The binder covered a surface of loops and short stretches of strand on its target, a Rieske domain-containing protein from Bacteroidales, where acidic side chains lay among aliphatic and aromatic ones. All structures and outcomes described here were computed predictions, and none was tested at the bench.

Target sequence: MKRCLICLIALWATACTKVEEIRIPYRPVYLELDLAFEDRGLLELYSHRIYMPNDKTLLAIEKTGFGGVLVFHGMDIGFGAYQAYDAACPFEAKANTVVAVEDDIYAVCPVCGSRYDLTAGGIPAPGSASTYRLHRYNVQPAASSVGSKLIVGN

Starting sequence of the 87-residue binder: SDERILRKMEIIVAHYKALMERIADEIEALRRESGGSPEAQAAIAALQEAARNIKANVIDHLILSIDRLKSEENRQAGRALLQQVQQ

The predicted pose of the binder on its target:
């Protein structure tokens, strides 16, 4: 009964989404990335940028979620090379407890010390206090893009 | 510095090799368990396309990184890393 299996998967996805919203509360995310200009530092493989609410390069319409937005340029395993996460530590779950990137590929919480592996979708590395991964946002090409603009959203 | 650039290149090549091995294992599993089904063949084709795209992106990064290396000794080390990916 293929229809029943699909329904069960959809129910689990909904439950997981509800759990993730509990740790990192919903706040609007909207960023326009320009890889040819302001965000050209993200062109390098294994680069990152963290967008905080006080970033002077943000447009008035841009929103940075709960703790901020971390964008990482990883390898494209079928979901796009650019991945975006809320910068708040999901274990601490406080807007002012944001991660910082160490060694290019780990987002590290300054409070609990959890190390989130950006090359593995933000899962906590072994030995981390957190059992929660970084909260993920969508990254899509801009509809009228001339090849270098991305939209980060939720 | 050249040392930081080379270290990042080495990490990327190591992750590339591990990822290619995982993709190859997944393709083999699909062939063994689901054989000739259209769904398995489509998944295999998608994995093969992903592997080609990853390889191209890693090669582009390594070429650009080699251009940024200042010493010829370090440029040769970078070329050796590139060769590991190209073969």
């Amino acid at each position: 009964m293929k229809r029943c299996l699909i329904c069960l998967i959809a129910l689990w996805a909904t439950a997981c989404t509800k759990v993730e919203e509990i740790r990192i509360p919903y706040r609007p995310v909207y960023l326009e990335l320009d890889l040819a200009f302001e965000d050209r530092g993200l062109l390098e493989l294994y680069s990152h940028r963290i967008y905080m609410p006080n970033d002077k390069t943000l447009l008035a319409i841009e929103k940075t979620g709960f703790g901020g937005v971390l964008v990482f340029h990883g390898m494209d395993i079928g979901f796009g090379a650019y991945q975006a996460y809320d910068a708040a530590c999901p274990f601490e779950a406080k807007a002012n407890t944001v991660v910082a990137v160490e060694d290019d590929i780990y987002a590290v919480c300054p409070v609990c010390g959890s190390r989130y592996d950006l090359t593995a979708g933000g899962i906590p590395a072994p030995g981390s206090a957190s059992t929660y991964r970084l909260h993920r946002y969508n990254v899509q090409p801009a509809a009228s893009s001339v090849g270098s603009k991305l939209i980060v959203g939720n | 510095s050249d040392e930081r650039i080379l270290r990042k290149m080495e990490i990327i090549v190591a992750h590339y090799k591990a990822l290619m091995e995982r993709i190859a294992d997944e393709i083999e599993a699909l062939r063994r368990e689901s054989g000739g089904s259209p769904e398995a063949q489509a998944a295999i084709a998608a994995l093969q396309e992903a592997a080609r795209n990853i390889k191209a992106n890693v090669i582009d990064h390594l070429i650009l990184s080699i251009d940024r290396l200042k010493s010829e000794e370090n440029r040769q080390a970078g070329r050796a890393l590139l060769q590991q990916v190209q073969q």

On binder helix 1, Arg4 and Lys8 formed salt bridges with target Asp104 and Glu44, respectively. Lys8, Ile12 and His15 gathered around target Tyr46, and Leu19 met target Met75 and Ile77. On helix 2, Ile54 lay against target Asp76, His61 rested on target Glu44 and Leu45, and Arg68 made a second salt bridge to Glu44. Each design was built on and compared with the reference, meaning the best design up to that point.

## Design 1: R4E

With R4E, predicted binding was far poorer than that of the starting reference. Binder Arg4 had paired with target Asp104, whereas the mutant could not be placed on the target with confidence. The mutation probably turned an attraction into a repulsion between two carboxylates.

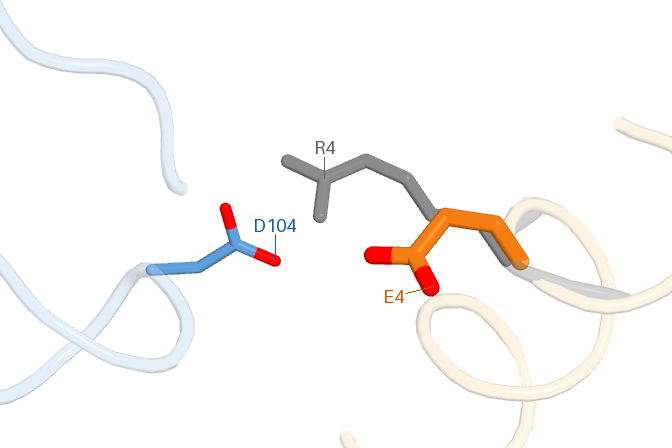
R4E near target Asp104, with the variant laid onto the earlier pose (old side chain gray, new side chain orange, target residues blue). These views use one predicted model apiece and draw its polar contacts as dashes; the text follows the consensus of the predictions, so the two can differ.

## Design 2: I12M and R68E

The computed effect of I12M with R68E was a large reduction in binding, and no reliable complex emerged. Binder Ile12 had rested on target Leu45 and Tyr46, and Arg68 had paired with target Glu44. Charge reversal beside Glu44 was a plausible cause, although the more flexible methionine may also have fitted poorly.

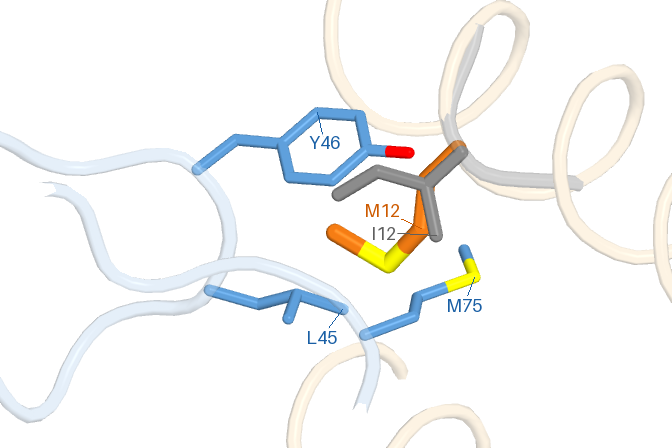
I12M near target Leu45, Tyr46 and Met75, with the variant laid onto the earlier pose.

## Design 3: D60A and H61N

The binder carrying D60A and H61N was predicted to hold the target more tightly, and it became the reference. Position 60 had no persistent target contact before or after. Binder His61 had leaned on target Glu44 and Leu45, whereas Asn61 stayed against Leu45 and hydrogen-bonded to its backbone.

The binder shifted, bringing Lys8 against target Asp104, and Tyr16 and Val58 against target Met75, while Lys8 lost its hydrogen bond to the Leu45 backbone. A compact amide seemed well suited to that backbone, but removing the charge at position 60 could also have contributed.

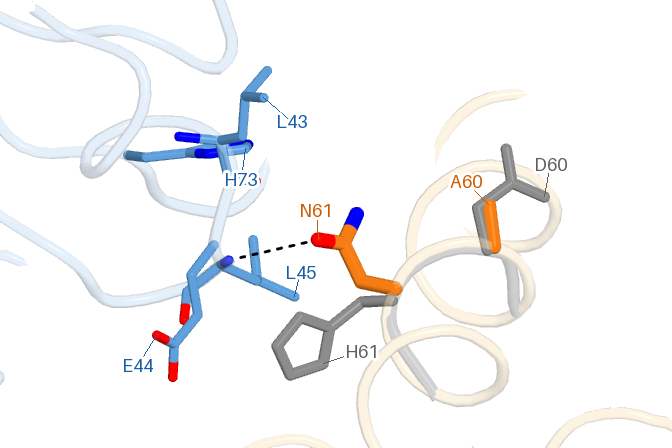
H61N and D60A with target Leu43, Glu44, Leu45 and His73, with the old binder laid onto the new pose.

## Design 4: R4H

Introducing R4H left a binder of about the same predicted strength, and the reference was kept. The salt bridge to target Asp104 became a hydrogen bond from His4, and binder Val58 lost contact with target Met75. Together with R4E, this suggested that position 4 needed a partner compatible with the carboxylate, though not necessarily a full positive charge.

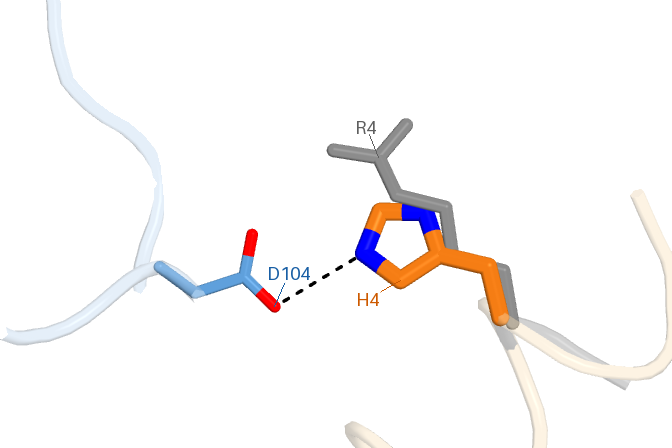
R4H beside target Asp104.

## Design 5: K8E, R22D and E26F

Given K8E, R22D and E26F, the binder was expected to bind far worse, and its placement became uncertain. Binder Lys8 had formed a salt bridge with target Glu44 and lain against Tyr46 and Asp104. Arg22 had only grazed target Trp12, and Glu26 had no lasting contact. A new carboxylate between two target acids made K8E the likeliest cause, though it was not tried alone.

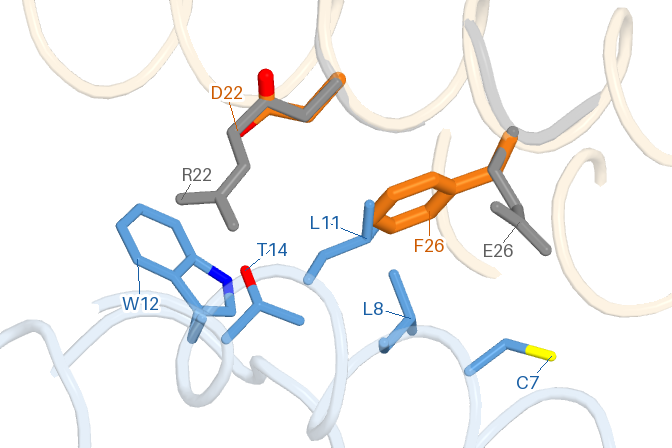
E26F and R22D near target Cys7, Leu8, Leu11, Trp12 and Thr14, with the variant laid onto the earlier pose.

## Design 6: E26M

E26M made little difference to modelled binding and was not carried forward. Neither glutamate nor methionine at this helix 1 position engaged the target consistently, so the added hydrophobic surface apparently found no partner.

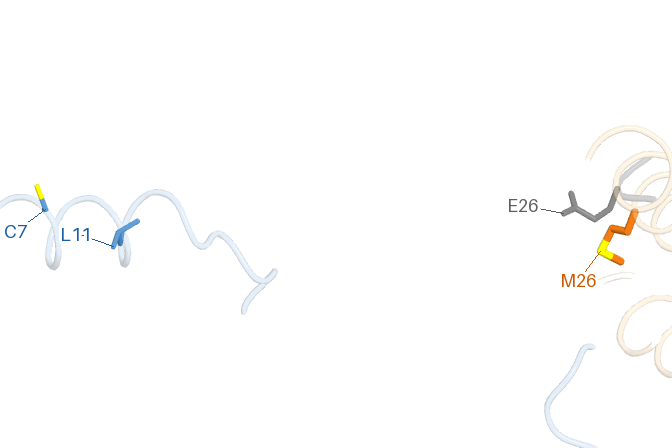
E26M with target Cys7 and Leu11.

## Design 7: L47N, A50G and I54L

With L47N, A50G and I54L, predicted binding fell below that of the reference. On binder helix 2, Asn47 lost the faint contact of Leu47 with target Cys4, position 50 remained unengaged, and Leu54 lay on target Met75 as Ile54 had in the reference. The pose shifted, and binder Ile12 also reached Met75. These contacts did not explain the decline, although glycine and asparagine may have destabilized the helix.

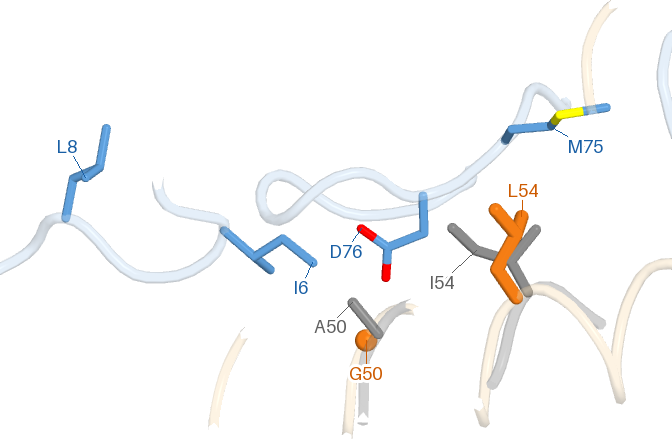
I54L and A50G with target Ile6, Leu8, Met75 and Asp76.

## Design 8: L19W

The computed effect of L19W was a reduction in binding. Binder Leu19 had contacted target Met75 in the reference, and Trp19 extended this to target Trp12 and Ile77. Binder Ile54 gained target Asp76, but Tyr16 and Val58 both lost Met75. The bulky indole may have won its own contacts at the expense of the surrounding fit.

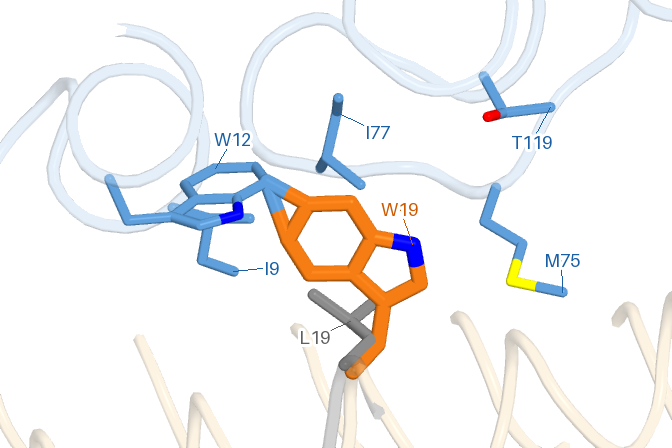
L19W with target Ile9, Trp12, Met75, Ile77 and Thr119.

## Design 9: A50I

The A50I binder was predicted to grip the target more tightly, and it became the reference. Ala50 had made no stable contact, whereas Ile50 reached from helix 2 to target Ile77 and Gly78. Binder Ile11 also gained target Tyr46, and Ile54 gained Asp76, although Tyr16 and Val58 drew back from Met75. The larger aliphatic side chain probably covered a nonpolar part of the loop that alanine could not reach.

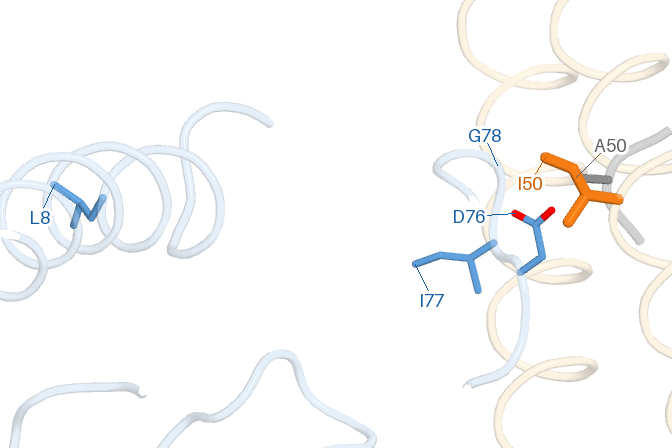
A50I with target Leu8, Asp76, Ile77 and Gly78.

## Design 10: K8V

Substituting K8V left a much weaker binder by prediction. Binder Lys8 had combined a salt bridge to target Glu44, a hydrogen bond to the Tyr46 backbone, and packing against Tyr46 and Asp104. Val8 kept only the Asp104 contact, and a new salt bridge from binder Arg7 to Asp104 did not compensate. Valine presumably lacked both the reach and the charged tip that this site required.

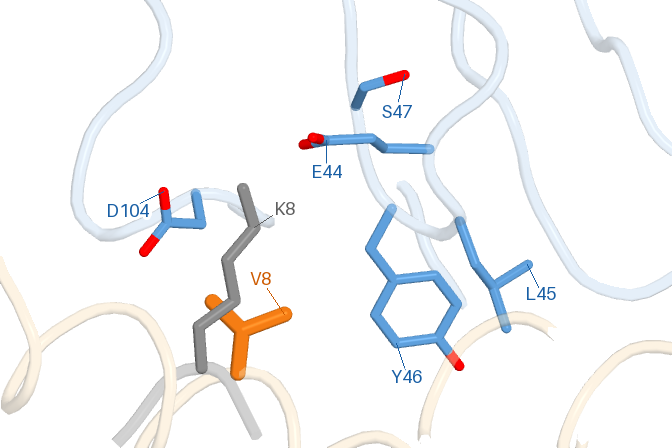
K8V with target Glu44, Leu45, Tyr46, Ser47 and Asp104.

## Design 11: L19A

Given L19A, the binder was expected to bind about as well as the reference, which was retained. Ala19 gave up the contacts with target Met75 and Ile77. Binder Ile11 lost target Tyr46, and Ile50 moved from Ile77 and Gly78 to Asp76. Meanwhile, binder His15 gained Met75 and Lys8 regained its hydrogen bond to the Leu45 backbone. These adjustments may have offset the losses, leaving Leu19 dispensable.

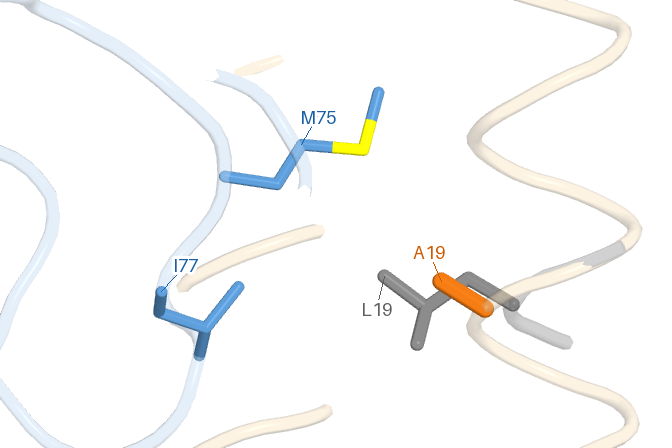
L19A beside target Met75 and Ile77.

## Design 12: K8R, Y16K and L19K

Together, K8R, Y16K and L19K amounted to a loss for modelled binding. Binder Arg8 formed salt bridges with both target Glu44 and Asp104 but lacked the contacts that lysine had made with Tyr46. Lys16 lay on target Met75, which Tyr16 had only brushed, while Lys19 kept Met75, lost Ile77 and hydrogen-bonded to the Thr119 backbone.

The pose shifted, and binder Asn57 gained a hydrogen bond to target His73, but Ile11 left Tyr46 and Ile50 left Ile77. The added polar contacts apparently could not make up for the lost packing, though no single mutation could be blamed.

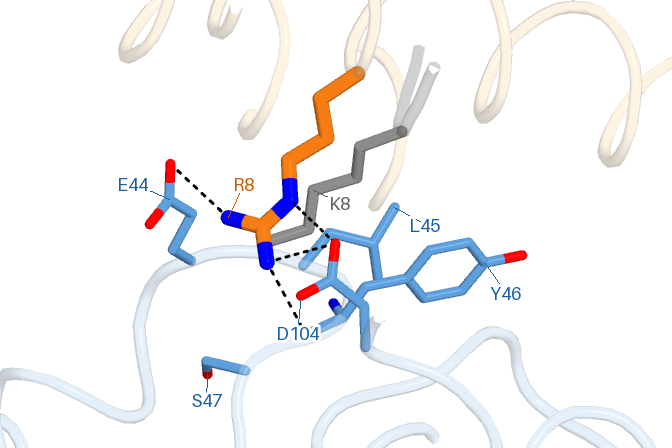
K8R with target Glu44, Leu45, Tyr46, Ser47 and Asp104.

## Design 13: H15V, L19Q and I54H

With H15V, L19Q and I54H, predicted binding was far below that of the reference. Binder Val15 still touched target Tyr46 and Thr119 but could not reproduce the hydrogen bond from His15 to Tyr46. Gln19 kept target Met75 and traded Ile77 for a hydrogen bond to the Thr119 backbone, while position 54 moved from Asp76 to Met75.

In the shifted pose, binder Arg7 paired with target Asp104, but Lys8 lost its hold on Tyr46 and Ile50 lost Gly78. Weaker anchoring at Tyr46 was a plausible explanation for the combined result.

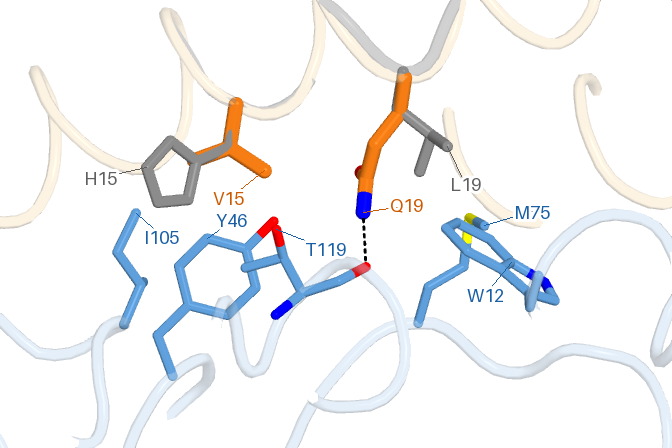
H15V and L19Q with target Trp12, Tyr46, Met75, Ile105 and Thr119, with the old binder laid onto the new pose.

## Design 14: D2E, L19H and I54L

The computed effect of D2E, L19H and I54L was an improvement in binding, and this design became the reference. Binder position 2 remained unengaged, His19 preserved the contacts of leucine with target Met75 and Ile77, and Leu54 lay on Met75 where Ile54 had met Asp76. Binder Ile12 and His15 also reached Met75, and Lys8 recovered its hydrogen bond to the target Leu45 backbone.

Fuller enclosure of Met75 with Tyr46 still anchored may have accounted for the gain. The credit could not be divided among the mutations, and I54L had also appeared in the less favorable design 7.

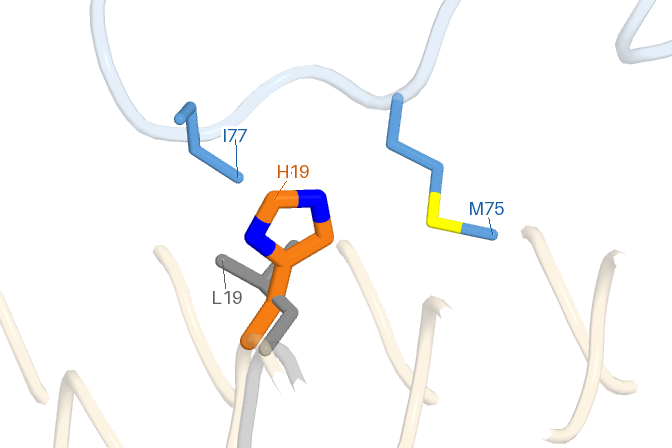
L19H beside target Met75 and Ile77.

## Design 15: R4T, Y16R and R68H

The binder carrying R4T, Y16R and R68H was predicted to bind far more loosely and had no dependable position on the target. Binder Arg4 and Arg68 had paired with target Asp104 and Glu44, while Tyr16 had only skimmed Met75. Removing both salt bridges at once was a likely cause, although an arginine near the nonpolar Met75 may have contributed.

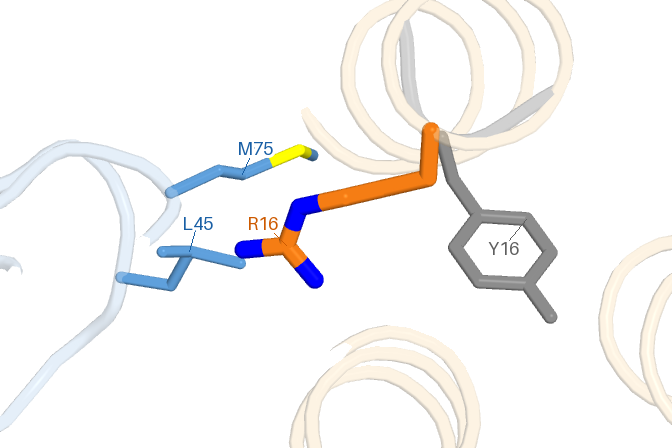
Y16R near target Leu45 and Met75, with the variant laid onto the earlier pose.

## Design 16: N61W

Introducing N61W left a far weaker binder by prediction. Binder Trp61 rested on target Glu44 and Leu45 but lost the hydrogen bond from Asn61 to the Leu45 backbone, and Lys8 lost its bond to the Tyr46 backbone. The large ring probably disturbed the close approach on which both bonds depended.

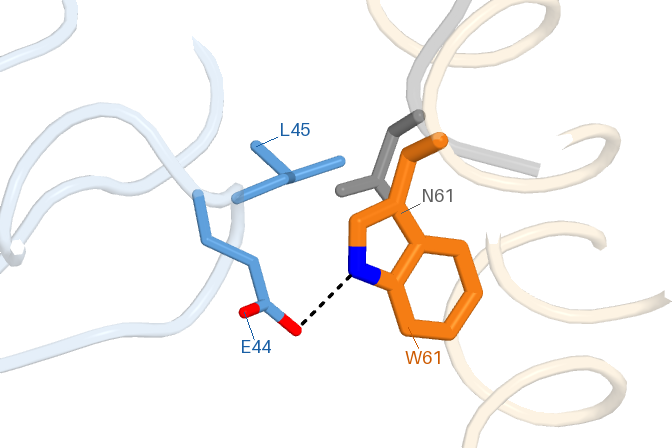
N61W beside target Glu44 and Leu45.

## Design 17: L54W and N61I

Given L54W and N61I, the binder was expected to bind far worse, and no trustworthy complex was obtained. Binder Leu54 had fitted against target Met75, where tryptophan may have been too large. Isoleucine at position 61 had no side-chain group able to hydrogen-bond to the target Leu45 backbone. Either mutation could have been responsible.

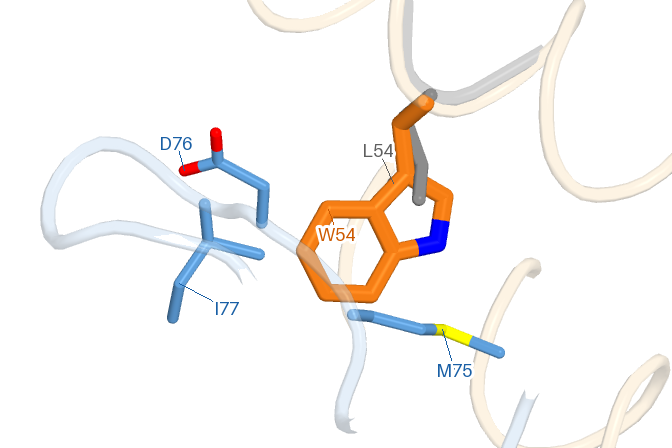
L54W near target Met75, Asp76 and Ile77, with the variant laid onto the earlier pose.

## The final design and the preferences of the target

Design 14 was the best overall, carrying D2E, L19H, A50I, I54L, D60A and H61N. Its interface was modelled with confidence, and its predicted binding was far better than that of the starting design.

Final sequence: SEERILRKMEIIVAHYKAHMERIADEIEALRRESGGSPEAQAAIAALQEIARNLKANVIANLILSIDRLKSEENRQAGRALLQQVQQ

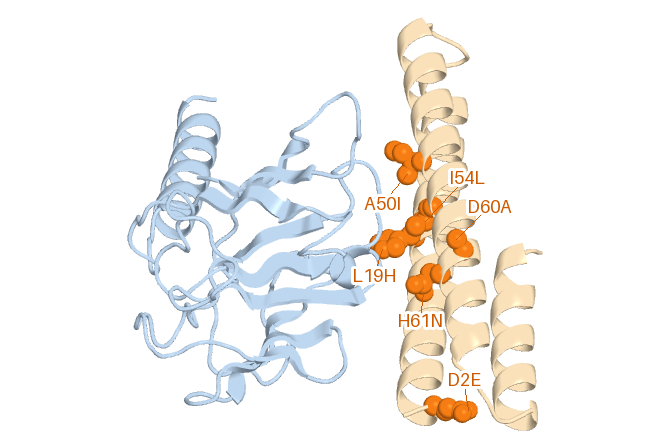
The final complex, with the target in pale blue, the binder in pale orange and side chains that differ from the start as orange spheres.

The predictions favored basic side chains facing target Glu44 and Asp104: binder Lys8, Arg68 and Arg4, with histidine an acceptable substitute at position 4. Around target Leu45 and Tyr46, they favored hydrogen bonds from binder Lys8, His15 and the compact Asn61, supported by aliphatic packing from Ile11 and Ile12. On the target loop from Met75 to Gly78, they favored medium-sized side chains, most clearly binder Ile50, with Leu54 and His19 alongside, although position 19 also tolerated alanine.

The predictions disfavored designs with acids at binder positions 4, 8 or 68, a short nonpolar residue at 8, or tryptophan at 19, 54 or 61. The evidence at positions 15, 54 and 68, and for an acid at 8, came only from combined mutations. Overall, added bulk or charge was best avoided wherever it loosened the hold on target Leu45 and Tyr46.